Side-chain changes in a nanobody designed against methylmalonyl-CoA epimerase

Target, methylmalonyl-CoA epimerase from a Euryarchaeota archaeon: MIGPAHHVGIAVKRLEDGVVPYRALGFEPASMEDIPSEGVRAAFLLAGGVQIELLESLRPDGVIARFIERRGEGLHHLAFATDDIRTAMTRLQTGGLELVDTEPRRGAHGRLVAFVHPRTAHGVLIELVQESALSRKPATQRD

Starting nanobody, numbered sequentially along the chain: EVQLVESGGGLVQAGGSLRLSCVASGITLGVWETAWYRQPPGNERDWVATIFLDRPKYADSVKGRFTVSRDNAKNTLYLQMNSLEPEDTATYYCWDYDDDIWGQGTLVTVSS

A model of the two together, with the target as the first chain:
Amino acid sequence: MIGPAHHVGIAVKRLEDGVVPYRALGFEPASMEDIPSEGVRAAFLLAGGVQIELLESLRPDGVIARFIERRGEGLHHLAFATDDIRTAMTRLQTGGLELVDTEPRRGAHGRLVAFVHPRTAHGVLIELVQESALSRKPATQRD
Amino acid sequence: EVQLVESGGGLVQAGGSLRLSCVASGITLGVWETAWYRQPPGNERDWVATIFLDRPKYADSVKGRFTVSRDNAKNTLYLQMNSLEPEDTATYYCWDYDDDIWGQGTLVTVSS
Repeated sequence: MIGPAHHVGIAVKRLEDGVVPYRALGFEPASMEDIPSEGVRAAFLLAGGVQIELLESLRPDGVIARFIERRGEGLHHLAFATDDIRTAMTRLQTGGLELVDTEPRRGAHGRLVAFVHPRTAHGVLIELVQESALSRKPATQRD
Repeated sequence: EVQLVESGGGLVQAGGSLRLSCVASGITLGVWETAWYRQPPGNERDWVATIFLDRPKYADSVKGRFTVSRDNAKNTLYLQMNSLEPEDTATYYCWDYDDDIWGQGTLVTVSS
């Protein structure tokens, strides 16, 4: 099963400026970190149960910098959670969506990820995320 | 003007190597996806290799022999082709997703 929404990735030139509109909406960053393996600095904000992921490129020619050069700052990708990424990928392919990968890839923090190509998603890069068991909280600890 | 220009094709013996280049002008190449396709004589275009974001991906027929890469400073996509076989003979095309734009192609001929 796919859901809920996991996060929204937003490309910004600088995190310090990028957080300003979200603070005005009433959201504070929960954390900021460099993620050198992905070439970005990230700010993570929780907005009503959905994480907002502001992304600043660490390099002038990185993925986020190139996106901004071509399209400006803004929405980069939308991510959905799944507890079985391989089954989700098969269902999406059967439903006519184009997967970028044939197998899930490892992402940060032990999660598995896969991308749906923007071609079959009205220009939106969609990410599937399966969290590792270590990053999930037991049910008795959730609010 | 938005253009993709391929170069580096030619005649090579089986087992040999070639490096293809695709220089883009008028756009930033490969924001989402940029790719190599090839069209063997008398056949349809086939996908060869892609860079999606910064992640390379390959058709099964070329895995381990071909390497796709991009030089962002030169706005250029490359295809390093090693251990070439006669079935690799084709016109090779560069493609960019955002503008759905193709180059004019560069011919690769692999002799036995």

All structures and effects described here came from computed models of the complex, and none was measured.

1. The first trial changed V31→E in the binder's CDR1, and computed binding stayed about level. Valine had rested against the target's helical residues F67 and R70. Glutamate kept F67, left R70, reached V63 and hydrogen-bonded to H76, which the binder's W32 no longer touched. Gains and losses apparently cancelled, and the starting design remained the template, the best design so far on which each change was made.

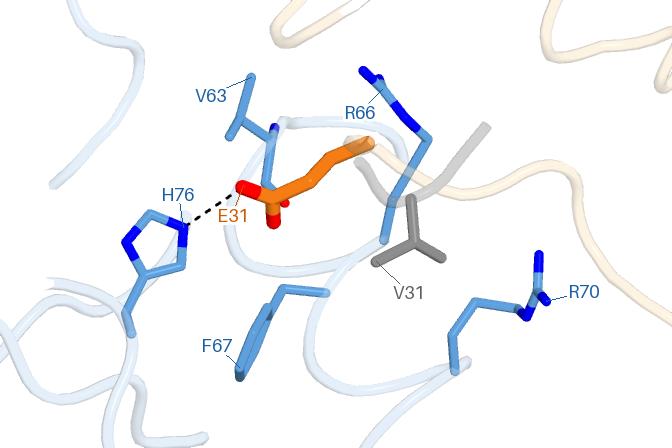
V31→E beside target V63, R66, F67, R70 and H76, with the old side chain in gray, the new one in orange and the target's residues in blue. The close-ups each come from a single predicted structure, whose polar contacts are dashed; the text goes by what most predictions agree on, which may be fewer bonds.

2. With E33→N, also in CDR1, predicted affinity fell. Glutamate had formed a hydrogen bond to H117 and a salt bridge to R119, both in a target loop. Asparagine is shorter and neutral, so it could not supply the same ion pair, but the variant's placement was too uncertain to show what it did instead. E33 was kept.

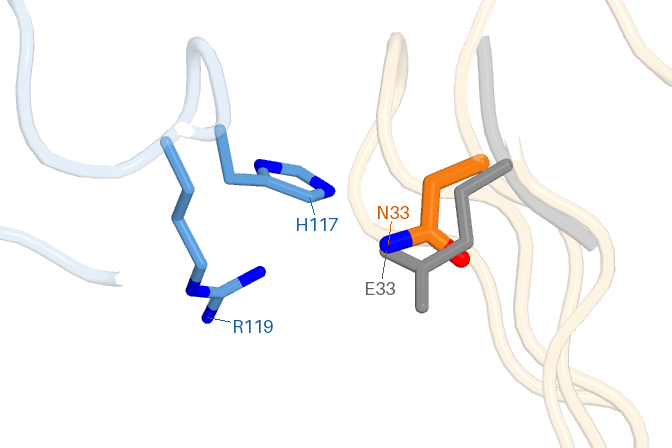
E33→N with target H117 and R119.

3. Y97→S in CDR3 left computed binding essentially unchanged. Tyrosine had lain along the target's H117, P118 and R119 and hydrogen-bonded to the R119 backbone, whereas serine only grazed H117. The binder's W95 now leaned on R119 and its T28 on target R70, which may have offset the missing ring. The template kept its tyrosine.

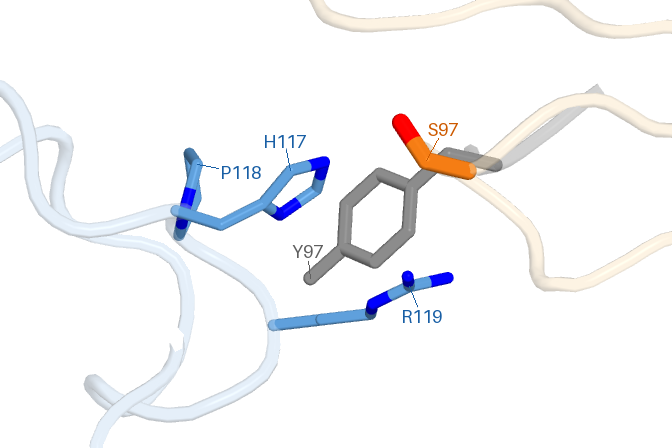
Y97→S with target H117, P118 and R119.

4. Removing a CDR3 side chain through W95→G had little effect on predicted affinity. In the template the tryptophan had only brushed the target's R119, and glycine made no lasting contact. Despite its size, the ring seemed to contribute little to this interface. The change was not adopted.

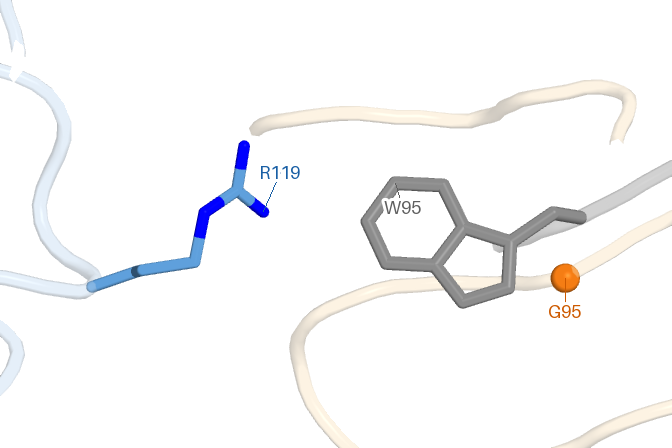
W95→G near target R119.

5. After R55→K in CDR2, computed binding was much as before. Arginine had formed a salt bridge with the target's D101 and lain against F115 and R105, the latter a like charge. Lysine retained only the contact with R105. The bridge to D101 thus appeared dispensable, and the template was left as it was.

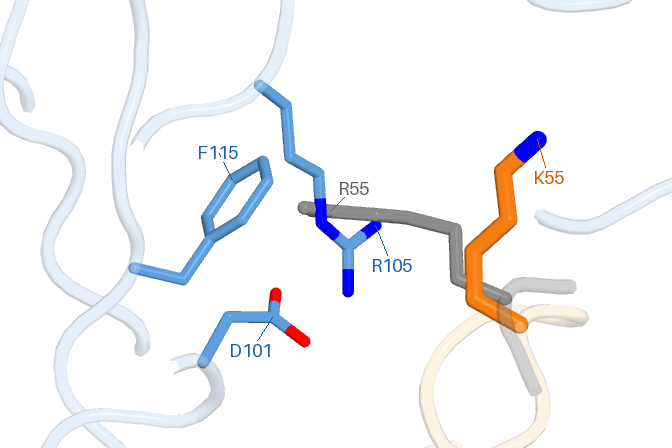
R55→K with target D101, R105 and F115.

6. Predicted affinity rose with I27→D in CDR1. Isoleucine had simply rested against the target's R70; aspartate kept that contact and added a salt bridge. A carboxylate complements the positive guanidinium group of arginine as a hydrocarbon cannot, which probably explained the gain. Elsewhere, binder V31 reached target R71 and binder L53 engaged R66 and F115, while the hydrogen bond from binder T28 to E69 and the bridge from binder R55 to D101 were lost. This variant became the template.

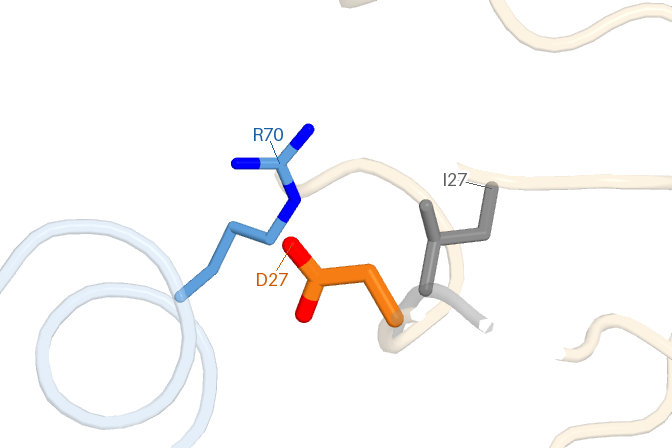
I27→D with target R70.

7. L53→Q in CDR2 was expected neither to enhance nor to reduce affinity appreciably. Leucine had touched the target's V63, F115 and L125, with a backbone hydrogen bond to R66. Glutamine kept only V63, while the binder's R55 replaced its K57 as the partner of target D101. The leucine's wider hydrophobic contacts therefore seemed not to be essential, though L53 stayed in the template.

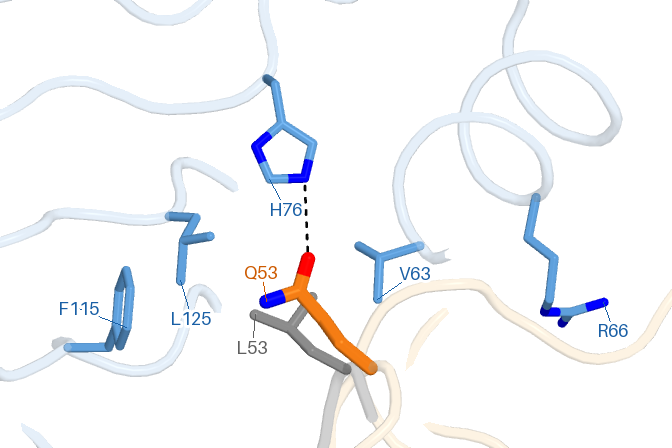
L53→Q with target V63, R66, H76, F115 and L125.

8. Shortening the CDR1 acid by E33→D sent computed binding sharply down. Aspartate still made the hydrogen bond to the target's H117 and the salt bridge to R119, so the local contacts did not explain the loss. Elsewhere, binder D54 gained a bridge to R66, but the links from binder L53 to R66 and from binder K57 to D101 disappeared. One inference was that a shorter acid could reach the same partners only by shifting the binder. Glutamate was retained.

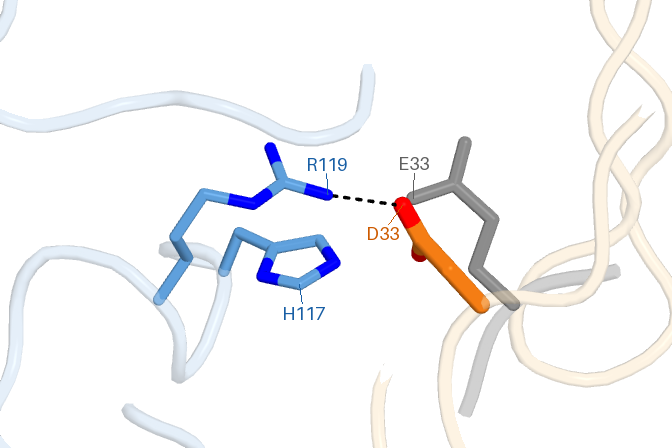
E33→D with target H117 and R119.

9. L53→A in CDR2 lowered predicted affinity and was set aside. Alanine kept the contact with the target's V63 and the backbone bond to R66, but lost F115 and L125. Glutamine had given up those same hydrophobic partners without penalty, so their loss alone was not an adequate explanation. The position may have needed some bulk, whether polar or nonpolar.

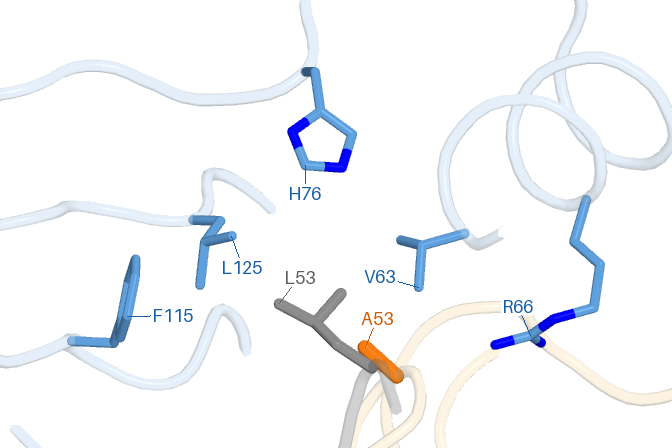
L53→A with target V63, R66, H76, F115 and L125.

10. Computed binding went down with D27→Y in CDR1. Tyrosine still lay against the target's R70 but could not form the salt bridge, and binder V31 lost touch with R71. Renewed contacts from binder T28 to R66 and E69 did not make up the difference. An aromatic ring can pair well with arginine, yet here a negative charge seemed to serve better, and D27 stayed.

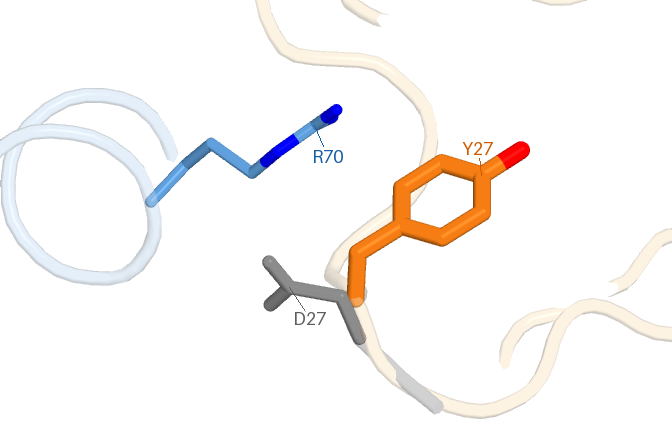
D27→Y with target R70.

11. The change D96→E in CDR3 was expected to enhance affinity. Although D96 had bridged to the target's R70 in the starting design, it had no stable partner in the current template. Glutamate, longer by a methylene group, restored the bridge, probably through its extra reach. CDR1 also settled against the target helix, with T28 touching R70 and the backbones of L29 and G30 hydrogen-bonding to R66, while binder L53 released R66, F115 and L125. The variant, carrying D27 and E96, became the template.

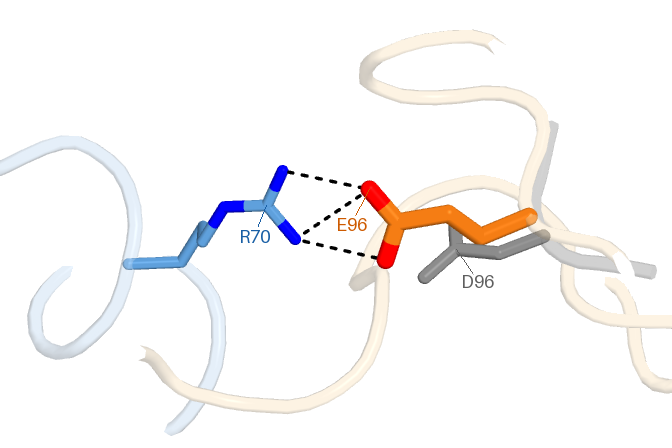
D96→E with target R70.

12. Y97→N in CDR3 caused a large fall in predicted affinity. Asparagine touched only the target's H117, giving up the tyrosine's contacts with P118 and R119 and its bond to the R119 backbone. Binder L29, G30 and N72 also lost their hydrogen bonds to target R66. Since serine had been tolerated in an earlier template, the missing ring was not a complete explanation; the wider disturbance or the different template may have mattered. Y97 was kept.

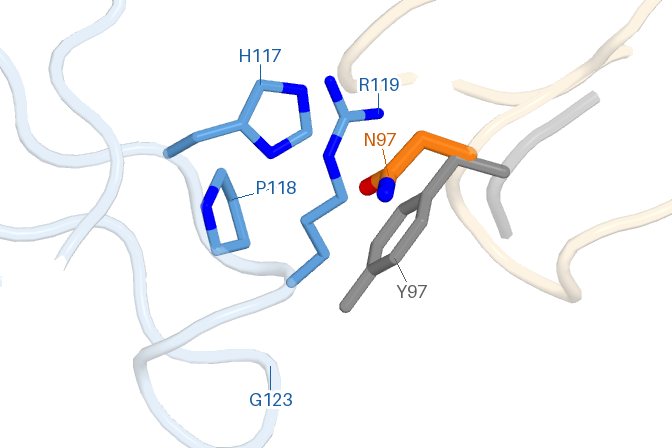
Y97→N with target H117, P118, R119 and G123.

13. When D27→I restored the original CDR1 residue, computed binding dropped steeply. Isoleucine touched the target's R70 without a salt bridge, and binder T28 lost its contact with the same arginine. Together with the tyrosine result, this suggested that the charge at position 27 mattered even with E96 present. The template kept D27.

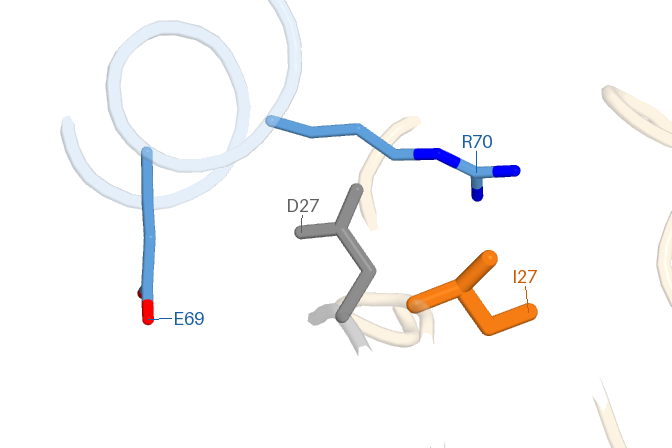
D27→I with target E69 and R70.

14. Adding a hydroxyl group through F52→Y in CDR2 was expected to reduce affinity greatly. Phenylalanine had nestled among the target's V100, H117, P118 and L125. Tyrosine hydrogen-bonded to target E98 and kept V100 and H117, but lost P118 and L125, and the backbone bonds from binder L29 and G30 to R66 also went. The polar tip probably drew the ring out of a snug, largely nonpolar site. The change was dropped.

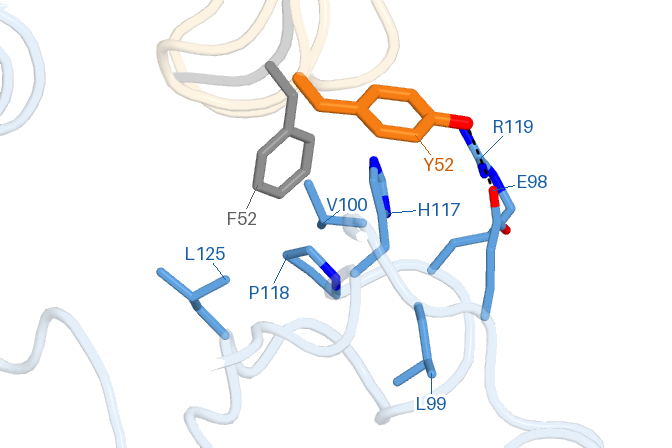
F52→Y with target E98, V100, H117, P118 and L125.

15. Predicted affinity fell markedly with D98→Q in CDR3. Aspartate had made only marginal contact with the target's R70 in this template, while glutamine lay against both R70 and R71, so direct contacts did not account for the result. The lost negative charge was a plausible cause, because attraction to nearby arginines does not require a close salt bridge. D98 remained.

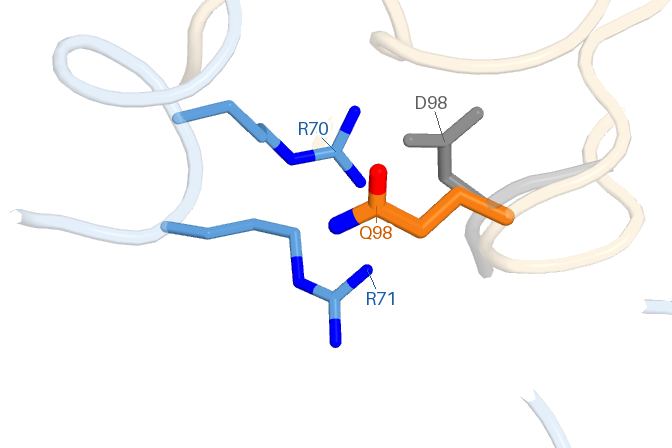
D98→Q with target R70 and R71.

16. With F52→R in CDR2, computed binding went far down. The phenylalanine had been surrounded by the target's V100, H117, P118 and L125, but the arginine variant could not be positioned reliably, leaving its contacts unknown. As with tyrosine, a longer side chain with a polar end presumably suited this site poorly. The template was unaltered.

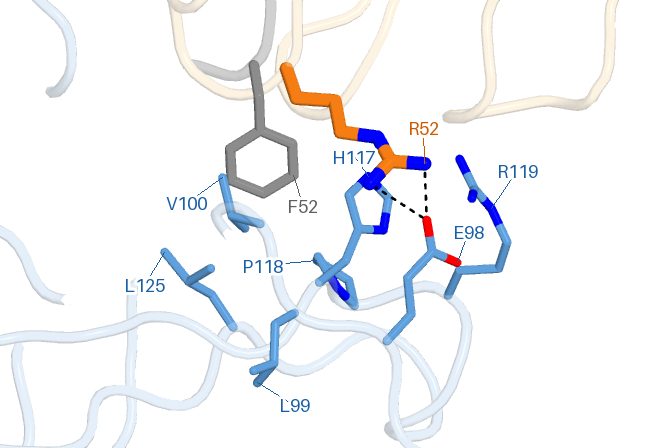
F52→R with target V100, H117, P118 and L125.

17. E33→M in CDR1 was expected to reduce affinity severely, and it too gave no trustworthy binding geometry. Methionine roughly matches glutamate in length but lacks the carboxylate that had engaged the target's H117 and R119. With asparagine and aspartate also disfavored, the position appeared to need both charge and reach. E33 was again kept.

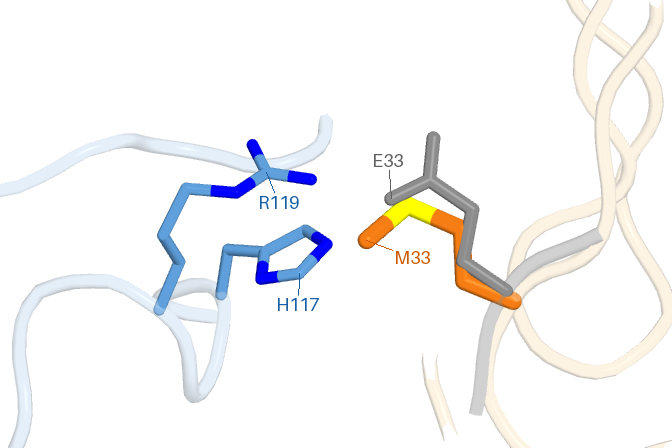
E33→M laid onto the earlier design's pose, with target H117 and R119.

18. Enlarging the CDR3 ring by Y97→W brought predicted affinity down, though less than asparagine had. Tryptophan preserved the contacts with the target's H117, P118 and R119 but not the hydrogen bond to the R119 backbone. That bond may have helped in this template, although the earlier tolerance of serine argued against a strict requirement. The tyrosine stayed.

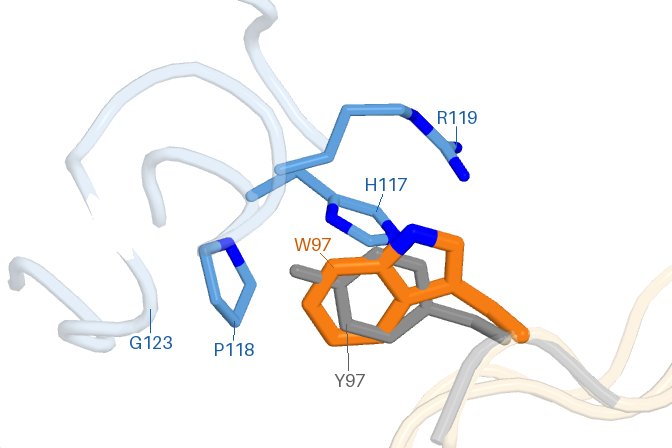
Y97→W with target H117, P118, R119 and G123.

The best design was the template from trial 11, carrying I27→D and D96→E. Its predicted affinity was far above that of the starting design, and its interface was modelled with moderate confidence.

Final nanobody: EVQLVESGGGLVQAGGSLRLSCVASGDTLGVWETAWYRQPPGNERDWVATIFLDRPKYADSVKGRFTVSRDNAKNTLYLQMNSLEPEDTATYYCWEYDDDIWGQGTLVTVSS

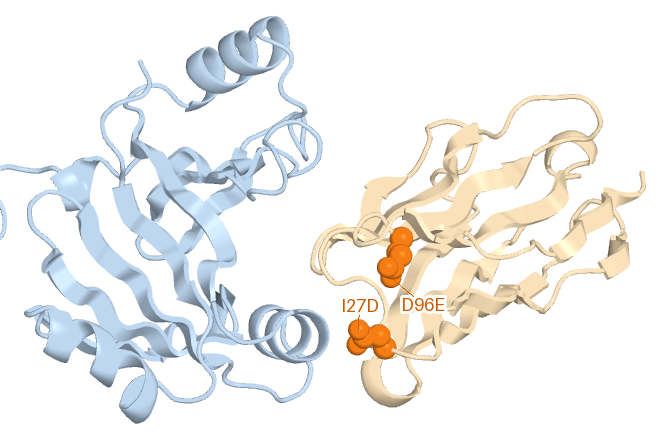
The whole final complex, with the target in pale blue, the binder in pale orange and the side chains that differ from the start as orange spheres.

For this target, the predictions favored negative charge around its helical R70. The binder's D27, E96 and D99 all formed salt bridges to it, and D98 was better left acidic than changed to glutamine. Along the same helix, the CDR1 backbone and framework N72 hydrogen-bonded to target R66, while binder W32, never varied, lay against F67, H76, P118 and L125.

At the target's H117–R119 loop, the predictions favored a full-length glutamate at binder position 33 and an unsubstituted phenylalanine at 52, the latter also covering target V100 and L125. Tyrosine was the safest choice at 97, though serine was tolerated in the starting design. There was some latitude at binder positions 31, 55 and 95, and position 53 accepted glutamine but lost ground with alanine. The changes to avoid were uncharged residues at 27 or 98, a shorter or neutral residue at 33, polar extensions at 52, and asparagine or tryptophan at 97.